# Substitutions in a minibinder against an MGMT family protein

The target is an MGMT family protein from Thermoprotei, or possibly one domain of it.

Target sequence: MIVLTSRGFRRAREGDYLEAIKALLLLIPIGKVVSYDDIARLLGLHPRVLGRILAKNEDAPIVPCHRVVRKSGGLGGYSIHGGVRVKKRLLELEGVRLDARGRVRPECFVSLRKKLL

Starting binder sequence: GLSKKAKKVLKKLLKELSEAMEDISKKKREKLLKEFVKEFEKDAEEAGSDEDAVDKVIIQGLVGVLLAKRKLAAAKQ

Structure prediction before any mutation:
């Protein structure tokens, strides 16, 4: 990924990925989710690395990291006070449908790749 | 050489960057645009004709420009 700095364009470093992830999160509509795999693939990151970087989002829930879930529909983690319980509540308030096992239903997923292309 | 898809996107990205940099001197703007093209073309050349790799280059280029536009807008304030 190519990023602008005060010295010009250069290759992204780990800190630049947090800002890139925040920018992508703002494209996810209320009532929709994306998978960790979708974001990780777009940015060329391992899903575990993505999860670690997402945990650094200090602007939650305004920058909506709670809208990132596992491809299976499983909620994953959430760094905000209250953890996954708060994440589930936020998703429900936004109109995201969960099944009996607490997994996000497939129709709530959007593709960032398709949205950007 | 760049794929047809990558060339089309690069042209669009350069237009967006140039518009976001209209308050920057012409000399600095040309330097920054050349730097972006150099890196984008390097990535696109490495991707070759692999459709998934080309799409990654395009998406990462779009994200890079989005971030650049945000930084340039913030600097105006």

All structures and outcomes here come from computer predictions, not from measurements.

## The binder's loop and the edge near target Arg11

Trial 1. Binder Glu22 sits in a loop and has no lasting contact with the target. What does Glu22Ser do?

Prediction: It scores level with the template, meaning the best design so far, and is not kept. Ser22 also stays clear of the target, which probably explains the tolerance.

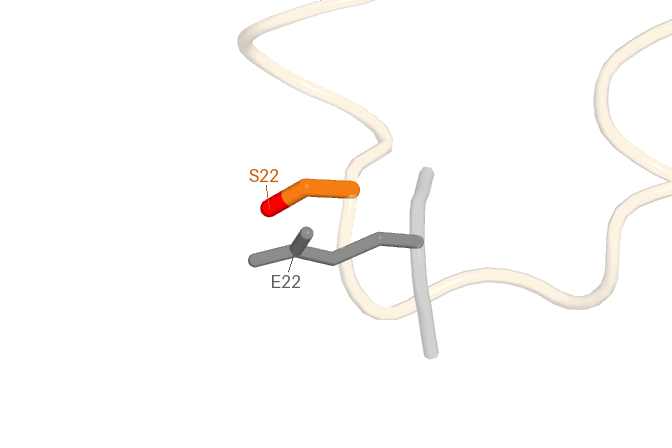
Glu22Ser, with the old side chain gray and the new one orange; target residues, blue in these close-ups, are too distant to appear. Only one of the repeated predictions is pictured each time, with dashes for its possible hydrogen bonds; a bond that most other predictions lack is treated as absent in the text.

Trial 2. In the binder's second helix, Asp43 forms a salt bridge with target Arg11. How does Asp43Ser fare?

Prediction: The score is essentially unchanged, and the template stays. Ser43 only grazes Arg11, but binder Glu46 picks up a salt bridge to that arginine and may compensate.

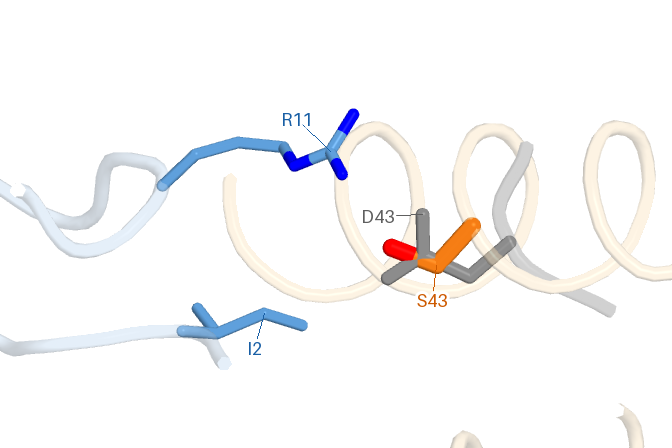
Asp43Ser beside target Ile2 and Arg11.

## The target's strands and the flank around its Arg41

Trial 3. Leu17, in the binder's first helix, rests on target Phe9, while Lys56, in the third, brushes target Arg41. What follows from Leu17Met/Lys56Trp?

Prediction: The pair underperforms in silico and is dropped. No reliable bound arrangement emerges, so the contacts offer no explanation, and neither substitution can be singled out.

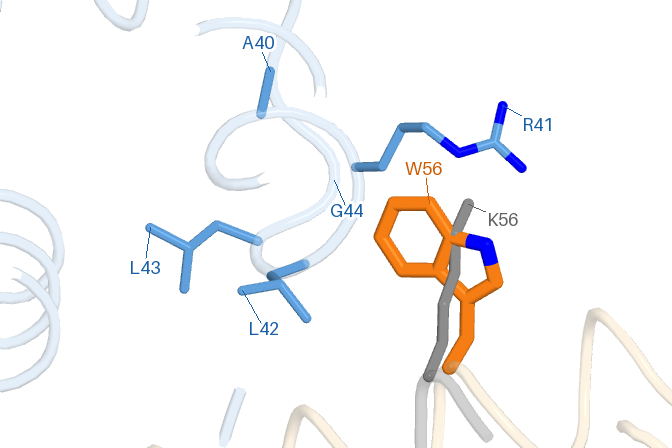
Lys56Trp with the target stretch from Ala40 to Gly44.

Trial 4. Binder Leu72, in the third helix, lies against Leu4 on a target strand. Does Leu72Ile make a difference?

Prediction: It scores on a par with the template and is not adopted. Ile72 still meets Leu4, suggesting that either hydrophobic shape serves here.

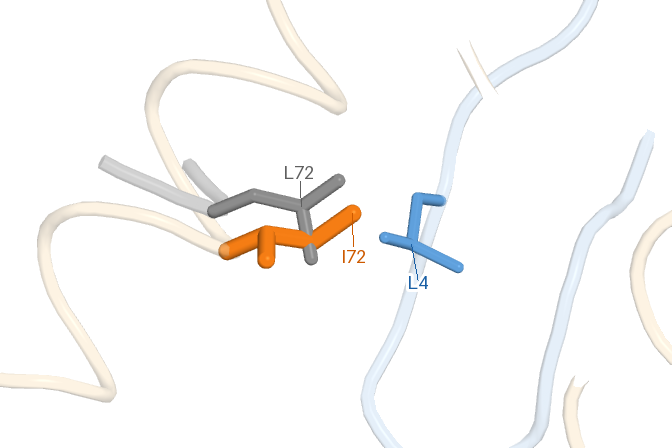
Leu72Ile next to target Leu4.

Trial 5. Phe40, in the binder's second helix, lightly touches target Ile2. Asp55, in the third, contacts target Leu117 and forms a salt bridge with target Arg113. How does Phe40Leu/Asp55Tyr compare?

Prediction: It scores far below the template and is discarded, with the binder's placement uncertain. Tyrosine cannot supply the negative charge that paired with Arg113, and leucine may support the binder's core less well. Either could be responsible.

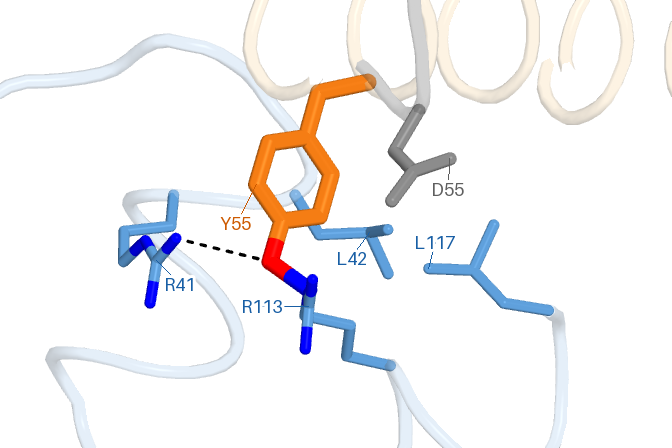
Asp55Tyr with target Arg41, Leu42, Arg113 and Leu117.

Trial 6. Ala68, in the binder's third helix, nestles against target Leu4 and Phe9. What happens with Ala68Ile?

Prediction: This variant underperforms in silico and is set aside. The complex is too uncertain to show new contacts, but a branched side chain may crowd a space that fits a methyl group.

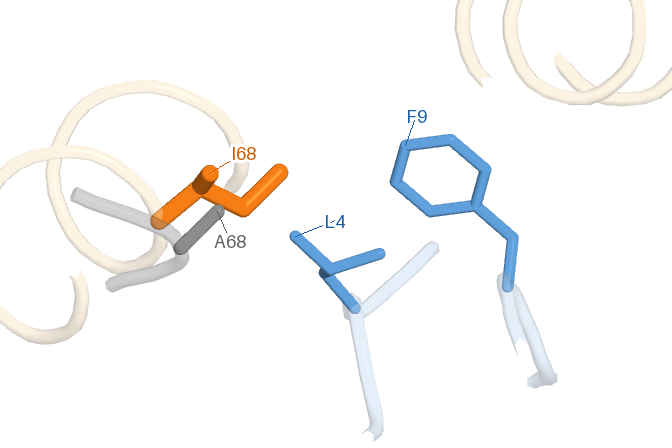
Ala68Ile near target Leu4 and Phe9.

Trial 7. Further along that helix, binder Lys71 donates a hydrogen bond to the backbone of target Leu4. What is the effect of Lys71Leu?

Prediction: The score falls below the template's, so lysine stays. No dependable binding mode is found. Leucine's side chain cannot hydrogen-bond, so the design plausibly loses an anchor on the target strand.

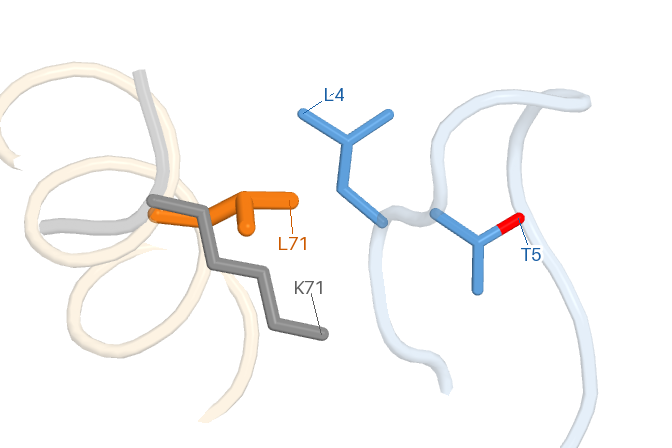
Lys71Leu beside target Leu4 and Thr5.

Trial 8. Phe36, in the binder's second helix, presses against target Ile2 and Phe9. Where does Phe36Asp leave the design?

Prediction: It scores far below the template and is rejected, with no convincing docked structure. A short, charged side chain probably leaves this hydrophobic patch unfilled and is costly to bury.

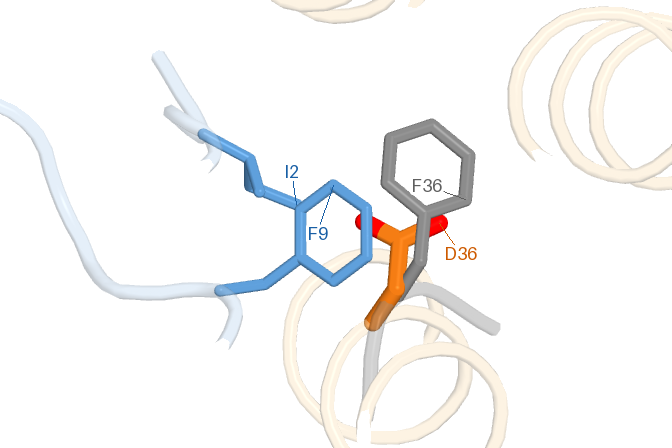
Phe36Asp with target Ile2 and Phe9.

## Around target Ile2 and Arg11, and along the binder's third helix

Trial 9. Binder Lys42, in the second helix, makes only glancing contact with target Arg11. What does Lys42Gln change?

Prediction: The two designs score about equally, and the template remains. Gln42 is just as peripheral, so the positive charge here seems to matter little.

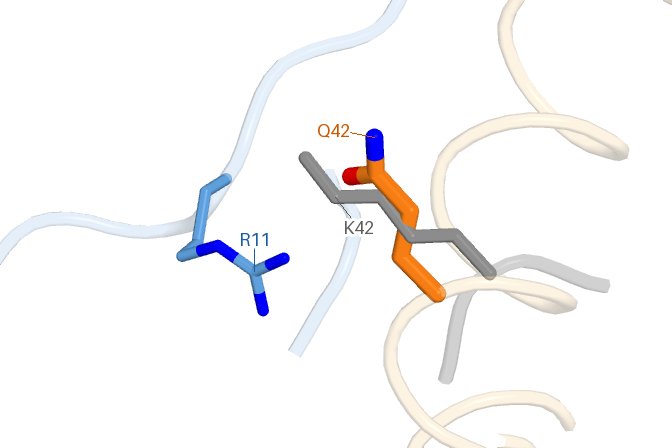
Lys42Gln near target Arg11.

Trial 10. In the binder's third helix, Gly64 skims target Ile2, and Leu67 leans on Glu19 and Ala20 of a target helix. How does Gly64Trp/Leu67Arg perform?

Prediction: It underperforms in silico by a wide margin and is dropped. The binder has no well-defined position on the target. Tryptophan may be too large for the gap, or arginine may disrupt leucine's packing despite the nearby glutamate; the trial cannot separate the two.

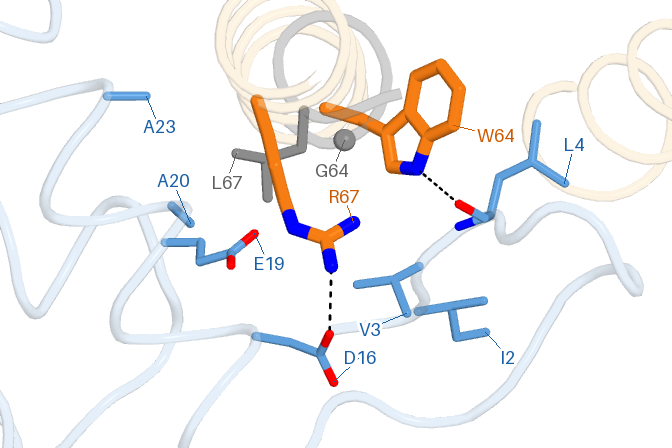
Gly64Trp/Leu67Arg among target Ile2, Val3, Leu4, Asp16, Glu19, Ala20 and Ala23.

Trial 11. Returning to binder Phe36 and its contacts with target Ile2 and Phe9, what does Phe36Ala do?

Prediction: The design scores far below the template and is not kept. Its placement is again unreliable. Since alanine adds no charge, losing hydrophobic bulk appears to be enough to cause the drop.

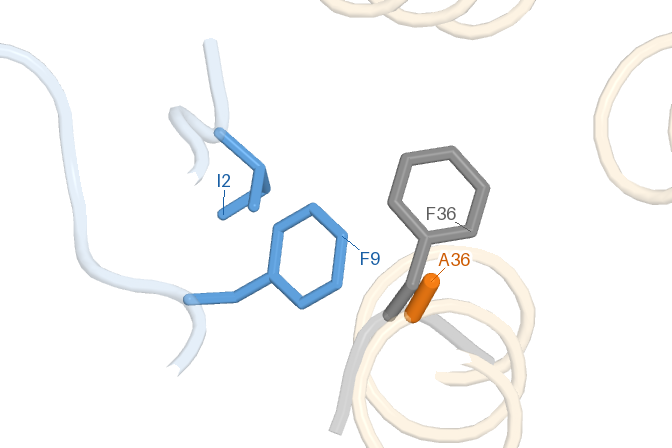
Phe36Ala facing target Ile2 and Phe9.

Trial 12. Binder Lys56 and Gly64, both in the third helix, have only faint contact with target Arg41 and Ile2, respectively. What comes of Lys56Met/Gly64Ala?

Prediction: The pair scores far above the template and replaces it. Met56 lies against target Arg41, Leu42 and Arg113, and Ala64 settles onto Ile2, although binder Gln60 loses its hydrogen bond to the backbone of target Met1.

Methionine removes a positive charge near the arginines and offers a flexible, nonpolar surface. Alanine fills a small gap and favors a helix more than glycine does. Both are plausible benefits, but neither substitution is tested alone.

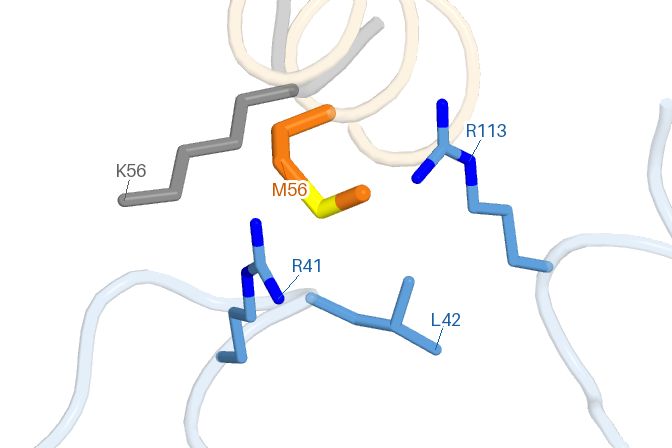
Lys56Met with target Arg41, Leu42 and Arg113.

Trial 13. In the new template's third helix, Ile58 contacts target Leu117 and Ala64 contacts target Ile2. How does Ile58Met/Ala64Asn fare?

Prediction: It scores far below the template and is discarded. Met58 retains the Leu117 contact, whereas Asn64 only brushes target Met1 and Ile2. Binder Phe36 loses Ile2, and binder Leu17 and Glu35 lose their packing and hydrogen bond, respectively, with target Phe9. The larger, polar asparagine may unsettle this region, though Met58 could contribute.

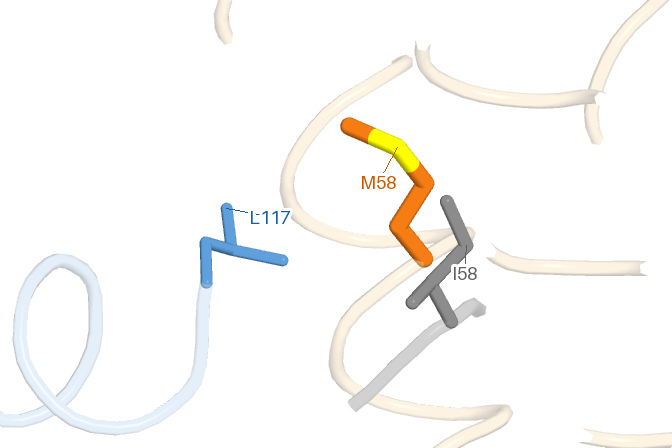
Ile58Met next to target Leu117.

Trial 14. Binder Asp43 still forms its salt bridge with target Arg11. What is the result of Asp43Trp?

Prediction: It heavily underperforms in silico, so aspartate stays. Trp43 gives up the salt bridge and lies on target Ile2, which binder Phe36 no longer reaches. Binder Leu17 also loses target Phe9, and binder Glu35 its hydrogen bond to that residue's backbone. Because serine is tolerated in the starting design, intruding bulk is a likelier cause than lost charge alone.

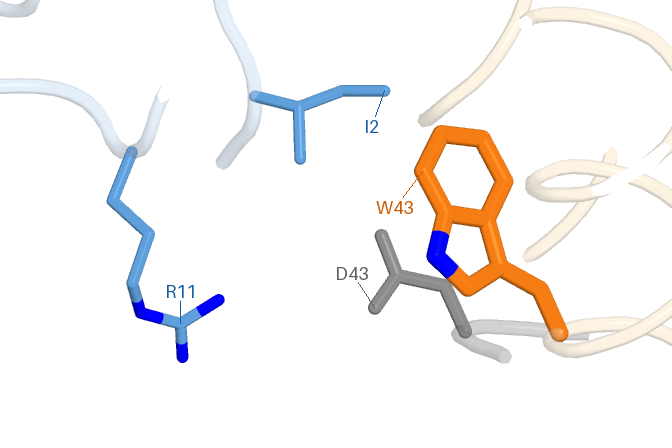
Asp43Trp with target Ile2 and Arg11.

## The target's Arg113 and Phe9 patches

Trial 15. Ile59, in the binder's third helix, sits against target Leu42, Arg113, Leu116 and Leu117. What does Ile59Asp bring?

Prediction: It outperforms the template in silico and is carried forward. Asp59 keeps contact with Leu42 and Arg113 and forms a salt bridge with the arginine, while binder Asp52 loses its own bridge to it.

Elsewhere, binder Lys12 gains a hydrogen bond to the backbone of target Leu116, and binder Gln60 regains its bond to target Met1. The new charge pair and these adjustments apparently outweigh the lost hydrophobic contacts.

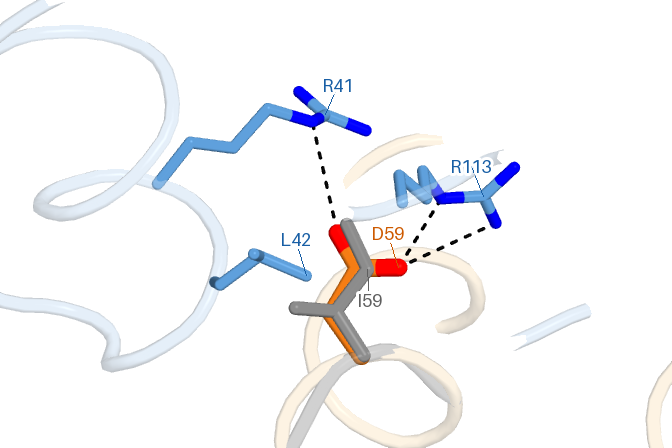
Ile59Asp with target Arg41, Leu42 and Arg113, the old binder superimposed on the new pose.

Trial 16. Binder Phe36 continues to cover target Ile2 and Phe9. How does Phe36Met compare?

Prediction: It scores much the same as the template, which is retained. Met36 preserves both contacts. Taken with the aspartate and alanine results, this suggests the position needs a large hydrophobic side chain, but not necessarily a ring.

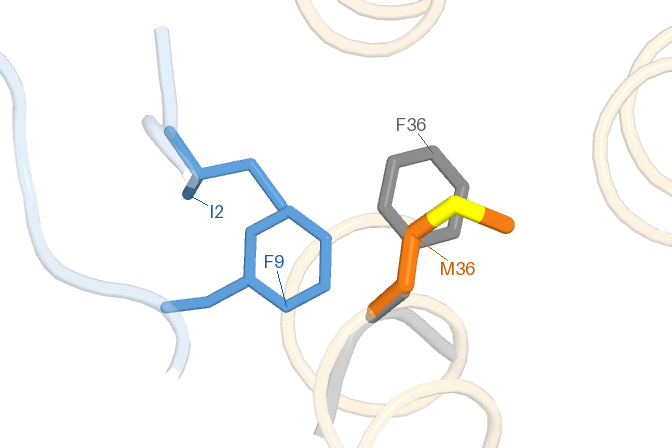
Phe36Met against target Ile2 and Phe9.

Trial 17. Binder Asp59 touches target Leu42 and pairs with Arg113. One turn along, binder Val63 contacts target Met1, Leu24, Leu42 and Leu43. What happens with Asp59Phe/Val63Gly?

Prediction: The pair scores far below the template and is dropped. Phe59 reaches target Leu42, Arg113 and Leu117 but cannot form the salt bridge, and Gly63 keeps only a trace of contact with Met1. Binder Lys12 also loses its hydrogen bond to target Leu116. The missing charge pair, an emptied hydrophobic site and a less stable helix could each contribute.

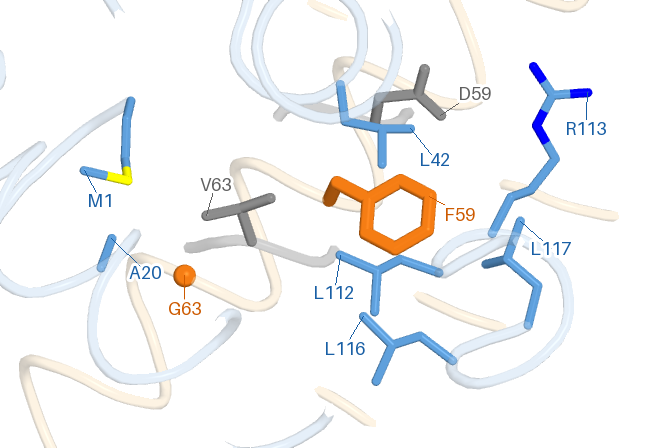
Asp59Phe/Val63Gly among target Met1, Ala20, Leu42, Leu112, Arg113, Leu116 and Leu117.

## The whole interface

The best design is that of trial 15, carrying Lys56Met/Ile59Asp/Gly64Ala. It scores far above the starting binder, and its interface is predicted with confidence.

Final binder sequence: GLSKKAKKVLKKLLKELSEAMEDISKKKREKLLKEFVKEFEKDAEEAGSDEDAVDMVIDQGLVAVLLAKRKLAAAKQ

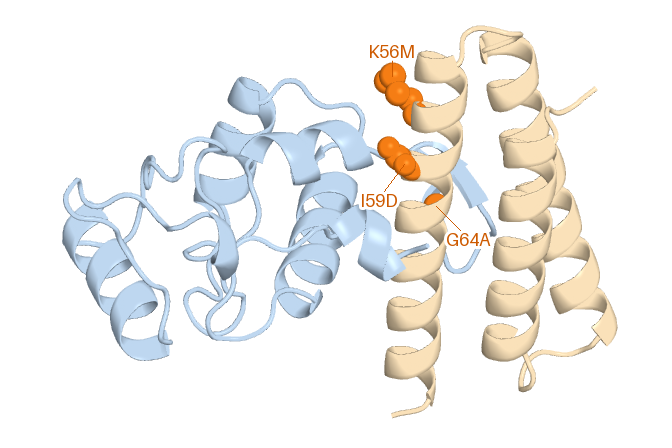
The final complex, with the target pale blue, the binder pale orange and the side chains that differ from the start as orange spheres.

What does this target want from a binder? On its strands, the predictions favor closely fitted hydrophobic side chains covering Ile2, Leu4 and Phe9. That means phenylalanine or methionine at binder position 36, leucine or isoleucine at 72, and alanine at 68 and probably 64. They also favor binder Lys71, which bonds to the target backbone. Against the target's helices, binder Leu62, Val63, Leu66 and Leu67 supply nonpolar packing, though none is tested alone.

Near target Arg113, the predictions favor negative charge, most clearly Asp59, with binder Asp55 also forming a salt bridge. Binder Met56 arrives in a favorable pair, but is not among the final design's main contacts. Binder positions 22 and 42 accept the polar replacements tried, and 43 accepts serine.

The changes to avoid, by these predictions, are a small or charged residue at binder position 36, added bulk at 43 or 68, and loss of the hydrogen-bond donor at 71. Residues larger than alanine at 64 and glycine at 63 also look risky, although that evidence comes only from paired substitutions.